Binder variants against a HIT domain-containing protein

A phenylalanine in the N-terminal loop marked the site on the target, a HIT domain-containing protein, where two helices of a 91-residue minibinder gathered around its ring.

Target sequence: MQTFLAYARFDLYPVSPGHLLLIPFRHVASFFEATEAEQAALLSLVHDARRLLDEQYAPDGYNIGVNIGAAAGQSVMHLHVHVIPRYQGDMEEPKGGVRGVIPGKRGY

Starting binder sequence: GEEELERAVENAVEYLKEAVREERERGAKGLEELILVPVFSEEQAEKLAKRLKEEEGEDAERFVNFMVLDSKGRGKALKNVKQVKEALRSR

Predicted starting complex, target first:
């Protein structure tokens, strides 16, 4: 039986208009500790988030990611999948995208 | 089974009621009311909505939207069980 495994809500401190968080109901800290069913539910929610955000915000792109472990900046030990809408011109040189988690390494 | 669904509902309600309380404390400002829960049956939506209303009151629906998914993950946010039932019958 397929049932509730995850939900979505807006980030209370959004990076951009429409920044969503996808969160498993079970208390797990890492994407790698989530079950296959939970990971599938989170991926399904990514598609739902895109459809809703496309309609409400019409972004020009998206960054999707997770922070796992303190070294990667995880501060709340409950898995959050970030869906961050991007808008043309929202930063000067966006090339590199998620490579910018280490700012001096974004370019290539 | 029925027991598995009841357990899932109870677990979901525990997390959702905290989220509902946070949204209520921040006031109604449009998109702050979006807590999206995917559902795959009328029964899931009915049980969840009933338990949330029992725990948080009749206005709990303001904060929670259901998403009825097709086999390709396509759906839209729906505010109540009646809309969920209609969406499932039209698929």
């Amino acid at each position: 039986m397929q049932t509730f495994l995850a939900y979505a809500r807006f980030d209370l401190y959004p990076v951009s208009p429409g920044h969503l968080l996808l969160i498993p109901f079970r208390h797990v800290a890492s994407f790698f500790e989530a079950t296959e069913a939970e990971q599938a539910a989170l991926l399904s929610l990514v598609h739902d988030a895109r459809r809703l955000l496309d309609e409400q915000y019409a972004p020009d792109g998206y960054n999707i990611g997770v922070n796992i472990g303190a070294a990667a900046g995880q501060s709340v030990m409950h898995l959050h999948v970030h869906v961050i809408p991007r808008y043309q011109g929202d930063m000067e040189e966006p090339k590199g995208g998620v490579r910018g988690v280490i700012p001096g390494k974004r370019g290539y | 089974g029925e027991e598995e669904l009841e357990r899932a509902v109870e677990n979901a309600v525990e997390y959702l009621k905290e989220a509902v309380r946070e949204e209520r404390e921040r006031g109604a400002k449009g998109l702050e009311e979006l807590i999206l829960v995917p559902v795959f049956s009328e029964e899931q939506a009915e049980k969840l909505a009933k338990r949330l209303k029992e725990e948080e009151g009749e206005d709990a629906e303001r904060f929670v939207n259901f998403m009825v998914l097709d086999s390709k993950g396509r759906g839209k946010a729906l505010k109540n069980v009646k809309q969920v039932k209609e969406a499932l019958r039209s698929r």

All structures and outcomes here were computed rather than measured, and real binding may differ.

In the starting model, the binder's first helix ran past target Met1, Phe4, Phe25 and Arg9, and its first strand paired with the target backbone at Ala8. Its other strands reached a target helix at Asp48 and Arg51. Each step applied swaps to the parent sequence, the best design up to that point, and was compared with it.

Step 1. The short version for A12I/Y15R: likely worse binding. In the binder's first helix, Ala12 had rested against target Phe4 and Phe25, while Tyr15 had touched target Phe25 and His78 and hydrogen-bonded to the Phe25 backbone. The variant could not be placed reliably. Crowding at position 12 and loss of the aromatic ring were both plausible causes.

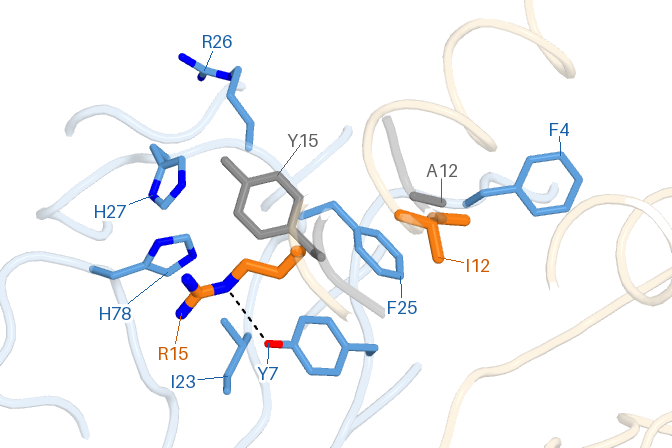
A12I/Y15R near target Phe4, Phe25 and His78, with old side chains gray, new ones orange and target residues blue. The close-ups each come from a single predicted structure, whose polar contacts are dashed; the text goes by what most predictions agree on, which may be fewer bonds.

Step 2. Binding-wise, the I35Q/L69K variant was predicted to be about unchanged. Binder position 35, on the first strand, only grazed the target with either side chain. On the binder's second strand, Lys69 formed a salt bridge with target Asp48, which leucine had merely brushed, but binder Glu22 lost its bridge to target Arg9. Gain and loss may have cancelled, and neither swap was kept.

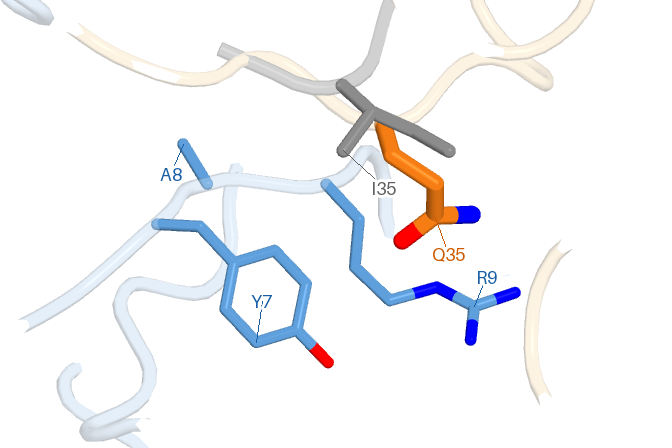
I35Q beside target Tyr7, Ala8 and Arg9.

Step 3. Predicted binding to the target under L16K/L36I was severely impaired. Binder Leu16, in the first helix, had lain against target Tyr7 and Phe25, and binder Leu36 had paired backbones with target Ala8. No dependable complex emerged. Burying a charge between aromatic rings seemed a likely cost, although the strand swap could also have contributed.

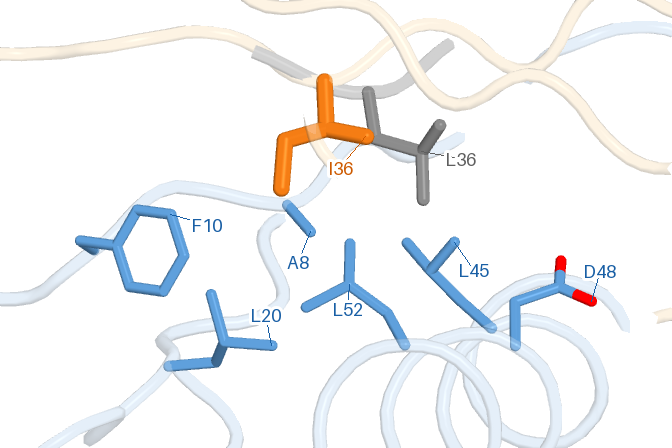
L36I among target Ala8, Phe10, Leu45 and Leu52.

Step 4. The modelled outcome of L31H was a complex about as stable as before. Leucine in this binder loop had touched target Phe10 and Tyr57, whereas histidine held no lasting contact. Either the leucine added little, or a new contact between binder Ile35 and target Tyr7 compensated. The parent sequence stood.

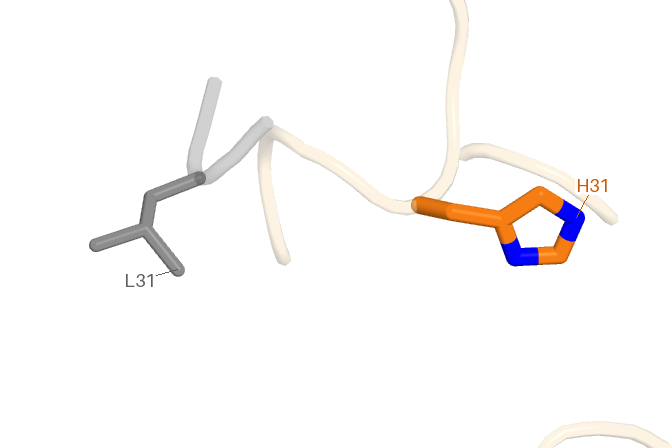
L31H, with the old binder overlaid on the new pose and no target residue near enough to draw.

Step 5. Applied to the parent sequence, A12V was predicted to disfavor binding. Alanine's methyl group had fitted against target Phe4 and Phe25, and with valine the binder's placement became uncertain. This lone swap suggested that there was little spare room beside the two rings.

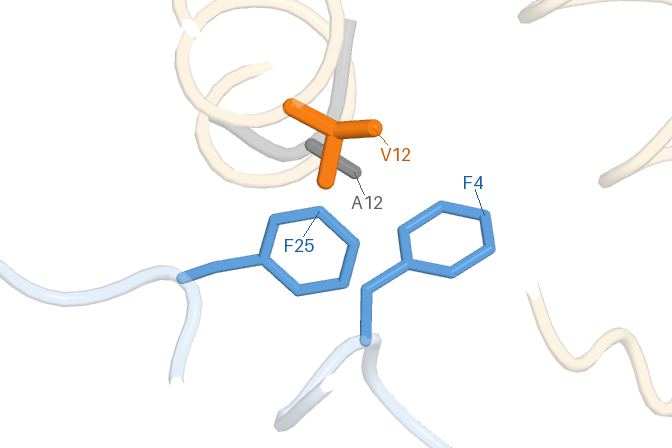
A12V beside target Phe4 and Phe25.

Step 6. In short, A12L/I35Y likely made binding far worse. Leucine replaced the alanine facing target Phe4 and Phe25, and tyrosine replaced an isoleucine that had skimmed target Tyr7 and Ala8. The model gave no trustworthy arrangement. Excess bulk at binder position 12 again fitted the result, but the tyrosine's share was unknown.

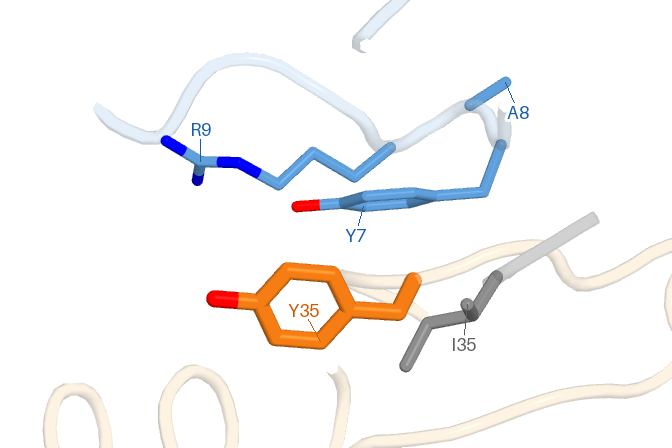
I35Y alongside target Tyr7, Ala8 and Arg9.

Step 7. In terms of computed binding, the E4M/L5K variant was greatly impaired. Binder Glu4 and Leu5, early in the first helix, had both leaned on target Met1, and the variant found no convincing placement. Lysine may have suited that nonpolar neighbor poorly, though these contacts hardly explained so large an effect.

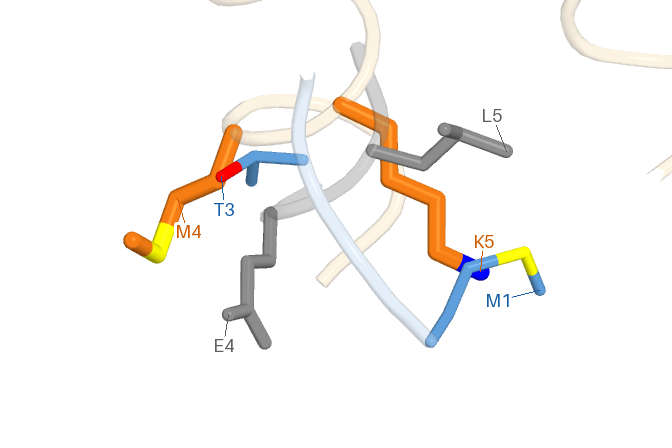
E4M/L5K near target Met1 and Thr3.

Step 8. Binding to the target under L69K was predicted to be much improved. Where leucine had scarcely reached target Asp48, lysine made a salt bridge with it and a hydrogen bond to target Ser44. The backbone of binder Gly75 also bonded to Asp48. The acid apparently preferred a polar partner, and I35Q had probably masked this benefit in step 2. The variant became the parent sequence.

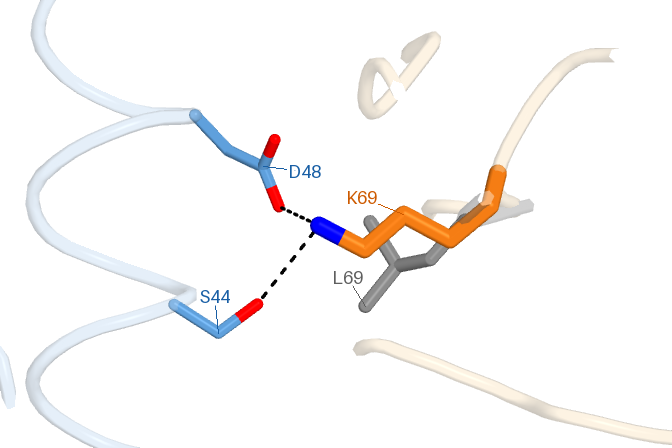
L69K facing target Ser44 and Asp48.

Step 9. The expected outcome of P38V/Q44H was a less stable complex. Valine on the first strand kept proline's contact with target Leu45. Histidine in the second helix stayed against target Phe4 but lacked glutamine's hydrogen bond to the target Gln2 backbone, and binder Gly75 lost its bond to target Asp48. This step alone could not assign the cost to either swap.

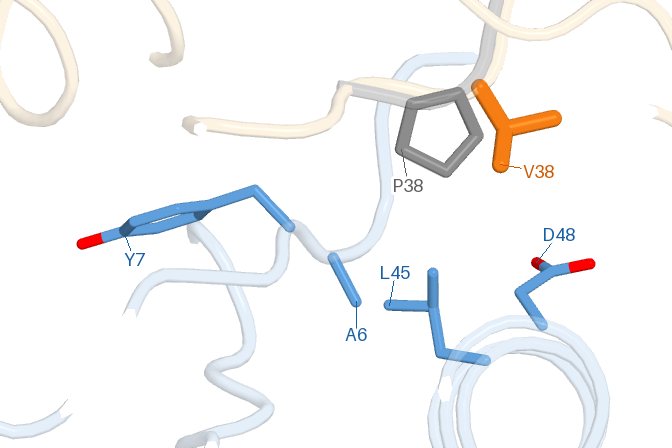
P38V near target Ala6, Tyr7 and Leu45.

Step 10. On the parent sequence, A8S/E32D was modelled as binding-neutral. Binder Ala8, in the first helix, had touched target Phe4; serine instead hydrogen-bonded to that residue's backbone and met target Thr3. Binder loop position 32 stayed at the fringe of target Phe10. The new bond perhaps only repaid the cost of taking a hydroxyl out of water, and the pair was dropped.

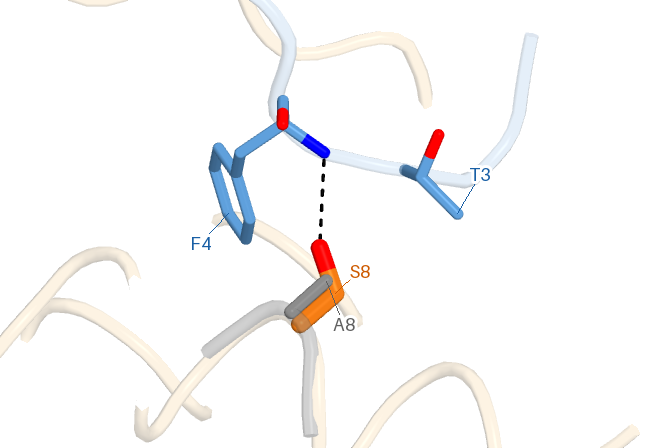
A8S next to target Thr3 and Phe4.

Step 11. The short version for A19D/K69Y: likely no change in binding. In the first helix, alanine had simply touched target Arg9, whereas aspartate formed a salt bridge with it and hydrogen-bonded to target Tyr7. Tyrosine replaced lysine's bonds to target Ser44 and Asp48 with a hydrogen bond and packing at Asp48. Some packing elsewhere disappeared, so opposing effects may have balanced. Neither swap was retained.

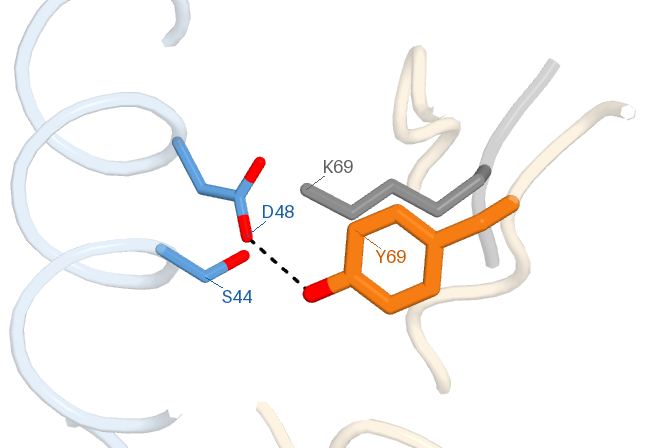
K69Y facing target Ser44 and Asp48.

Step 12. Binding-wise, the P38V/Q44M variant was computed to be roughly unchanged, and it was set aside. Valine again met target Leu45, while methionine lay against target Thr3 and Phe4 without glutamine's hydrogen bond. Comparison with step 9 suggested that histidine's fit, more than the missing bond, had been the trouble there.

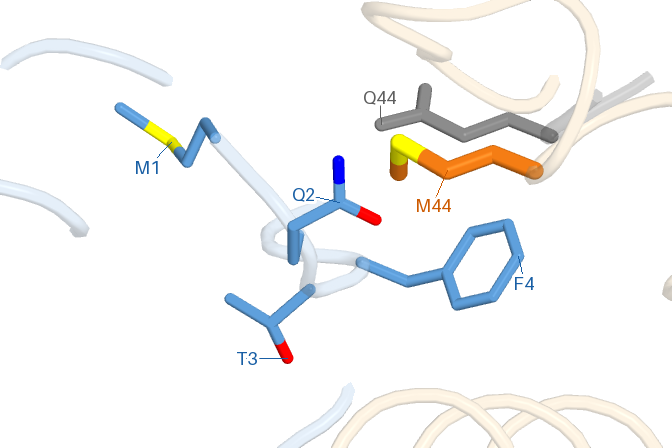
Q44M beside target Gln2, Thr3 and Phe4.

Step 13. Modelled binding to the target under A12W was heavily impaired. Tryptophan kept alanine's contacts with target Phe4 and Phe25 and added Thr3. However, binder Ala8, Val9 and Gln44 all lost touch with target Phe4, which now met binder Pro38 and Phe40. The large ring seemed to have forced a poorer packing arrangement.

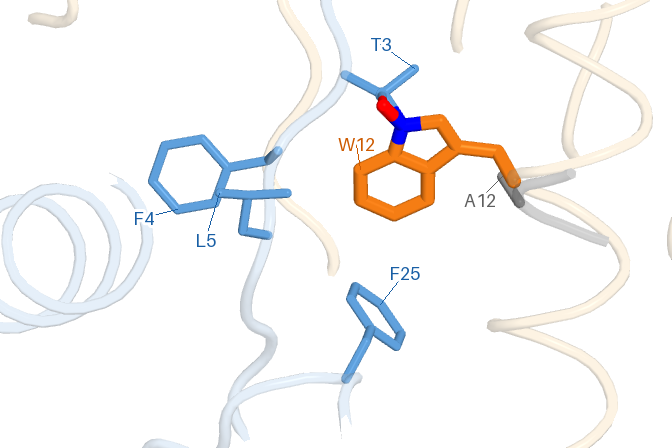
A12W near target Thr3, Phe4 and Phe25, with the old binder overlaid on the new pose.

Step 14. The predicted outcome of L36E was a strongly destabilized complex. Glutamate preserved the strand's backbone hydrogen bond with target Ala8 but lost leucine's packing against it. A carboxylate was probably costly in this nonpolar spot, even with the strands still paired.

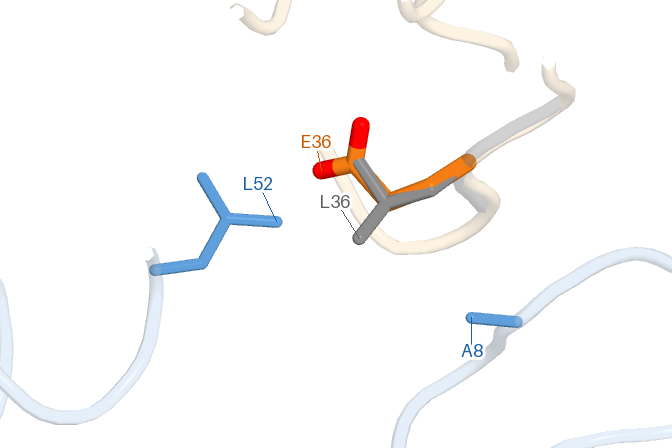
L36E near target Ala8 and Leu52.

Step 15. Applied to the parent sequence, E33G was expected to favor binding, and it was carried forward. Glutamate on the first strand had only brushed target Phe10, and glycine made no persistent contact in this model. Nearby, binder Leu31 settled against target Phe10, Gln56 and Tyr57. The benefit looked indirect, with glycine's backbone freedom perhaps letting the adjoining loop approach.

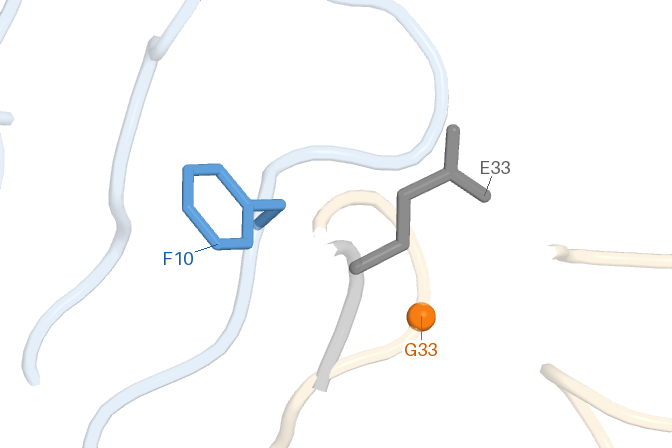
E33G beside target Phe10.

Step 16. In short, E23N/L31N likely gave better binding. In the first helix, binder Asn23 replaced a salt bridge to target Arg9 with a hydrogen bond, and the backbone of binder Ala19 also engaged that arginine. Binder Asn31 stayed against target Phe10 and hydrogen-bonded to target Tyr57, which leucine had only touched. Either amide might have supplied the gain through better-placed polar contacts. Both joined the parent sequence.

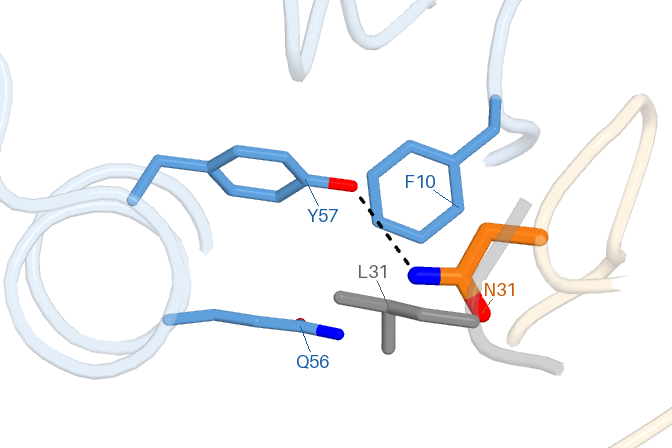
L31N among target Phe10, Gln56 and Tyr57.

Step 17. For predicted binding, the R26L variant was about level with the parent sequence and was not kept. Leucine in the first helix maintained arginine's packing against target Leu12 but gave up its hydrogen bond to that residue's backbone. Nonpolar contact seemed sufficient there.

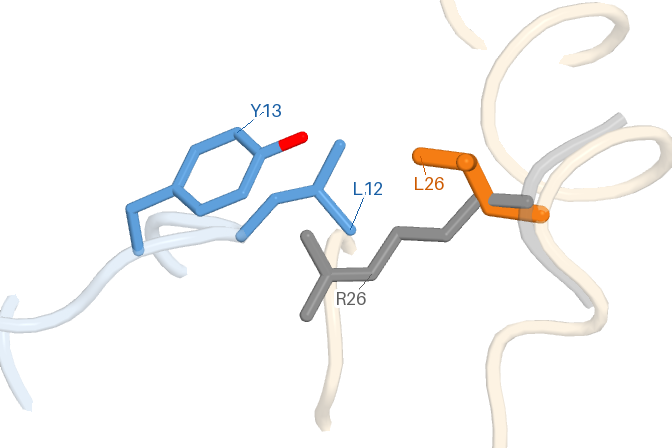
R26L near target Leu12 and Tyr13.

Step 18. Computed binding to the target under N23D was impaired. Aspartate turned the hydrogen bond with target Arg9 into a salt bridge, but binder Ala19 lost its backbone bond to that arginine, and binder Arg26 lost its bond to target Leu12. The charge may have drawn the arginine into a position less suited to its other partners.

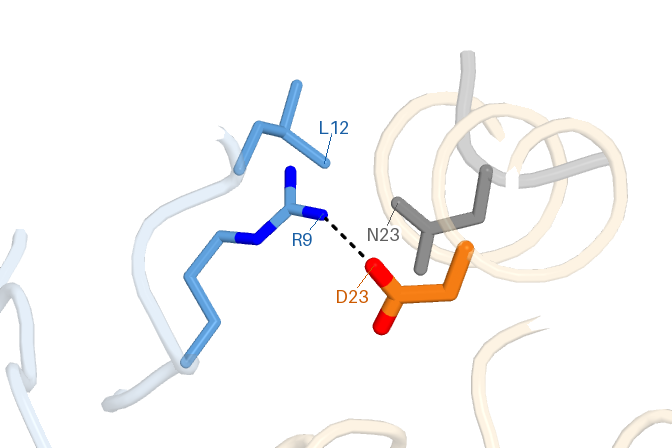
N23D beside target Arg9 and Leu12.

Step 19. The modelled outcome of K69N was essentially unchanged stability, so lysine stayed. Asparagine hydrogen-bonded to target Asp48 in place of the salt bridge, and binder Met67 gained contact with target Leu45 and Ala49 while some other contacts lapsed. As in step 11, a polar partner for the acid appeared to matter more than a positive charge.

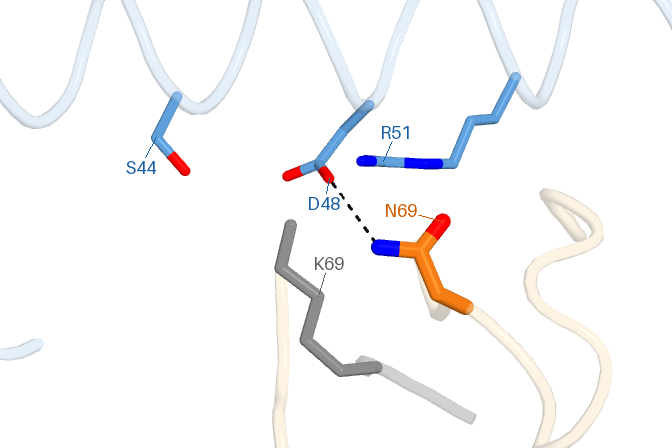
K69N near target Ser44, Asp48 and Arg51.

The best design overall carried E23N/L31N/E33G/L69K. It was predicted to bind far better than the start, with a confidently modelled interface.

Final binder sequence: GEEELERAVENAVEYLKEAVRENRERGAKGNEGLILVPVFSEEQAEKLAKRLKEEEGEDAERFVNFMVKDSKGRGKALKNVKQVKEALRSR

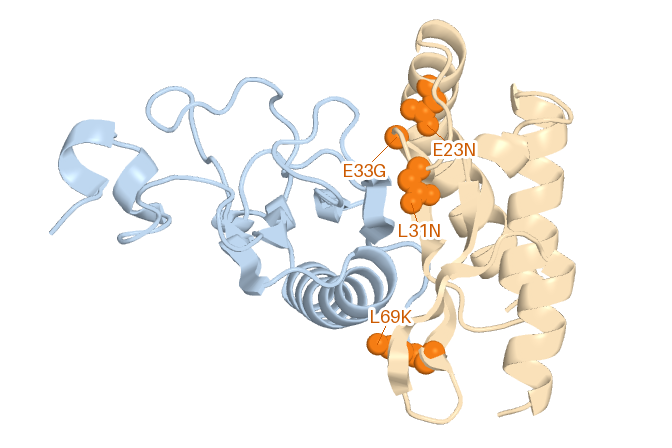
The whole final complex, with the target pale blue, the binder pale orange and side chains that differ from the start as orange spheres.

The predictions favored a snug nonpolar face against target Phe4, Tyr7 and Phe25, with a small alanine at binder position 12. Every variant with a larger residue there fared worse. Binder Glu4, Leu5, Tyr15 and Leu16 also seemed worth preserving, though they were changed only in paired swaps. Along the target strand, the models preferred hydrophobic binder Leu36 opposite target Ala8, and glycine at binder position 33, whose backbone bonded to target Arg9 and Phe10 in the final complex.

Around that core, the predictions favored a hydrogen-bond donor such as lysine or asparagine at binder position 69 for target Asp48, and neutral asparagine at binder position 23 for target Arg9. Binder positions 26 and 31 accepted both polar and nonpolar side chains. The clearest things to avoid in the binder, by these predictions, were bulk at position 12, an acid at position 36, and aspartate at position 23, whose salt bridge came at the expense of neighboring hydrogen bonds.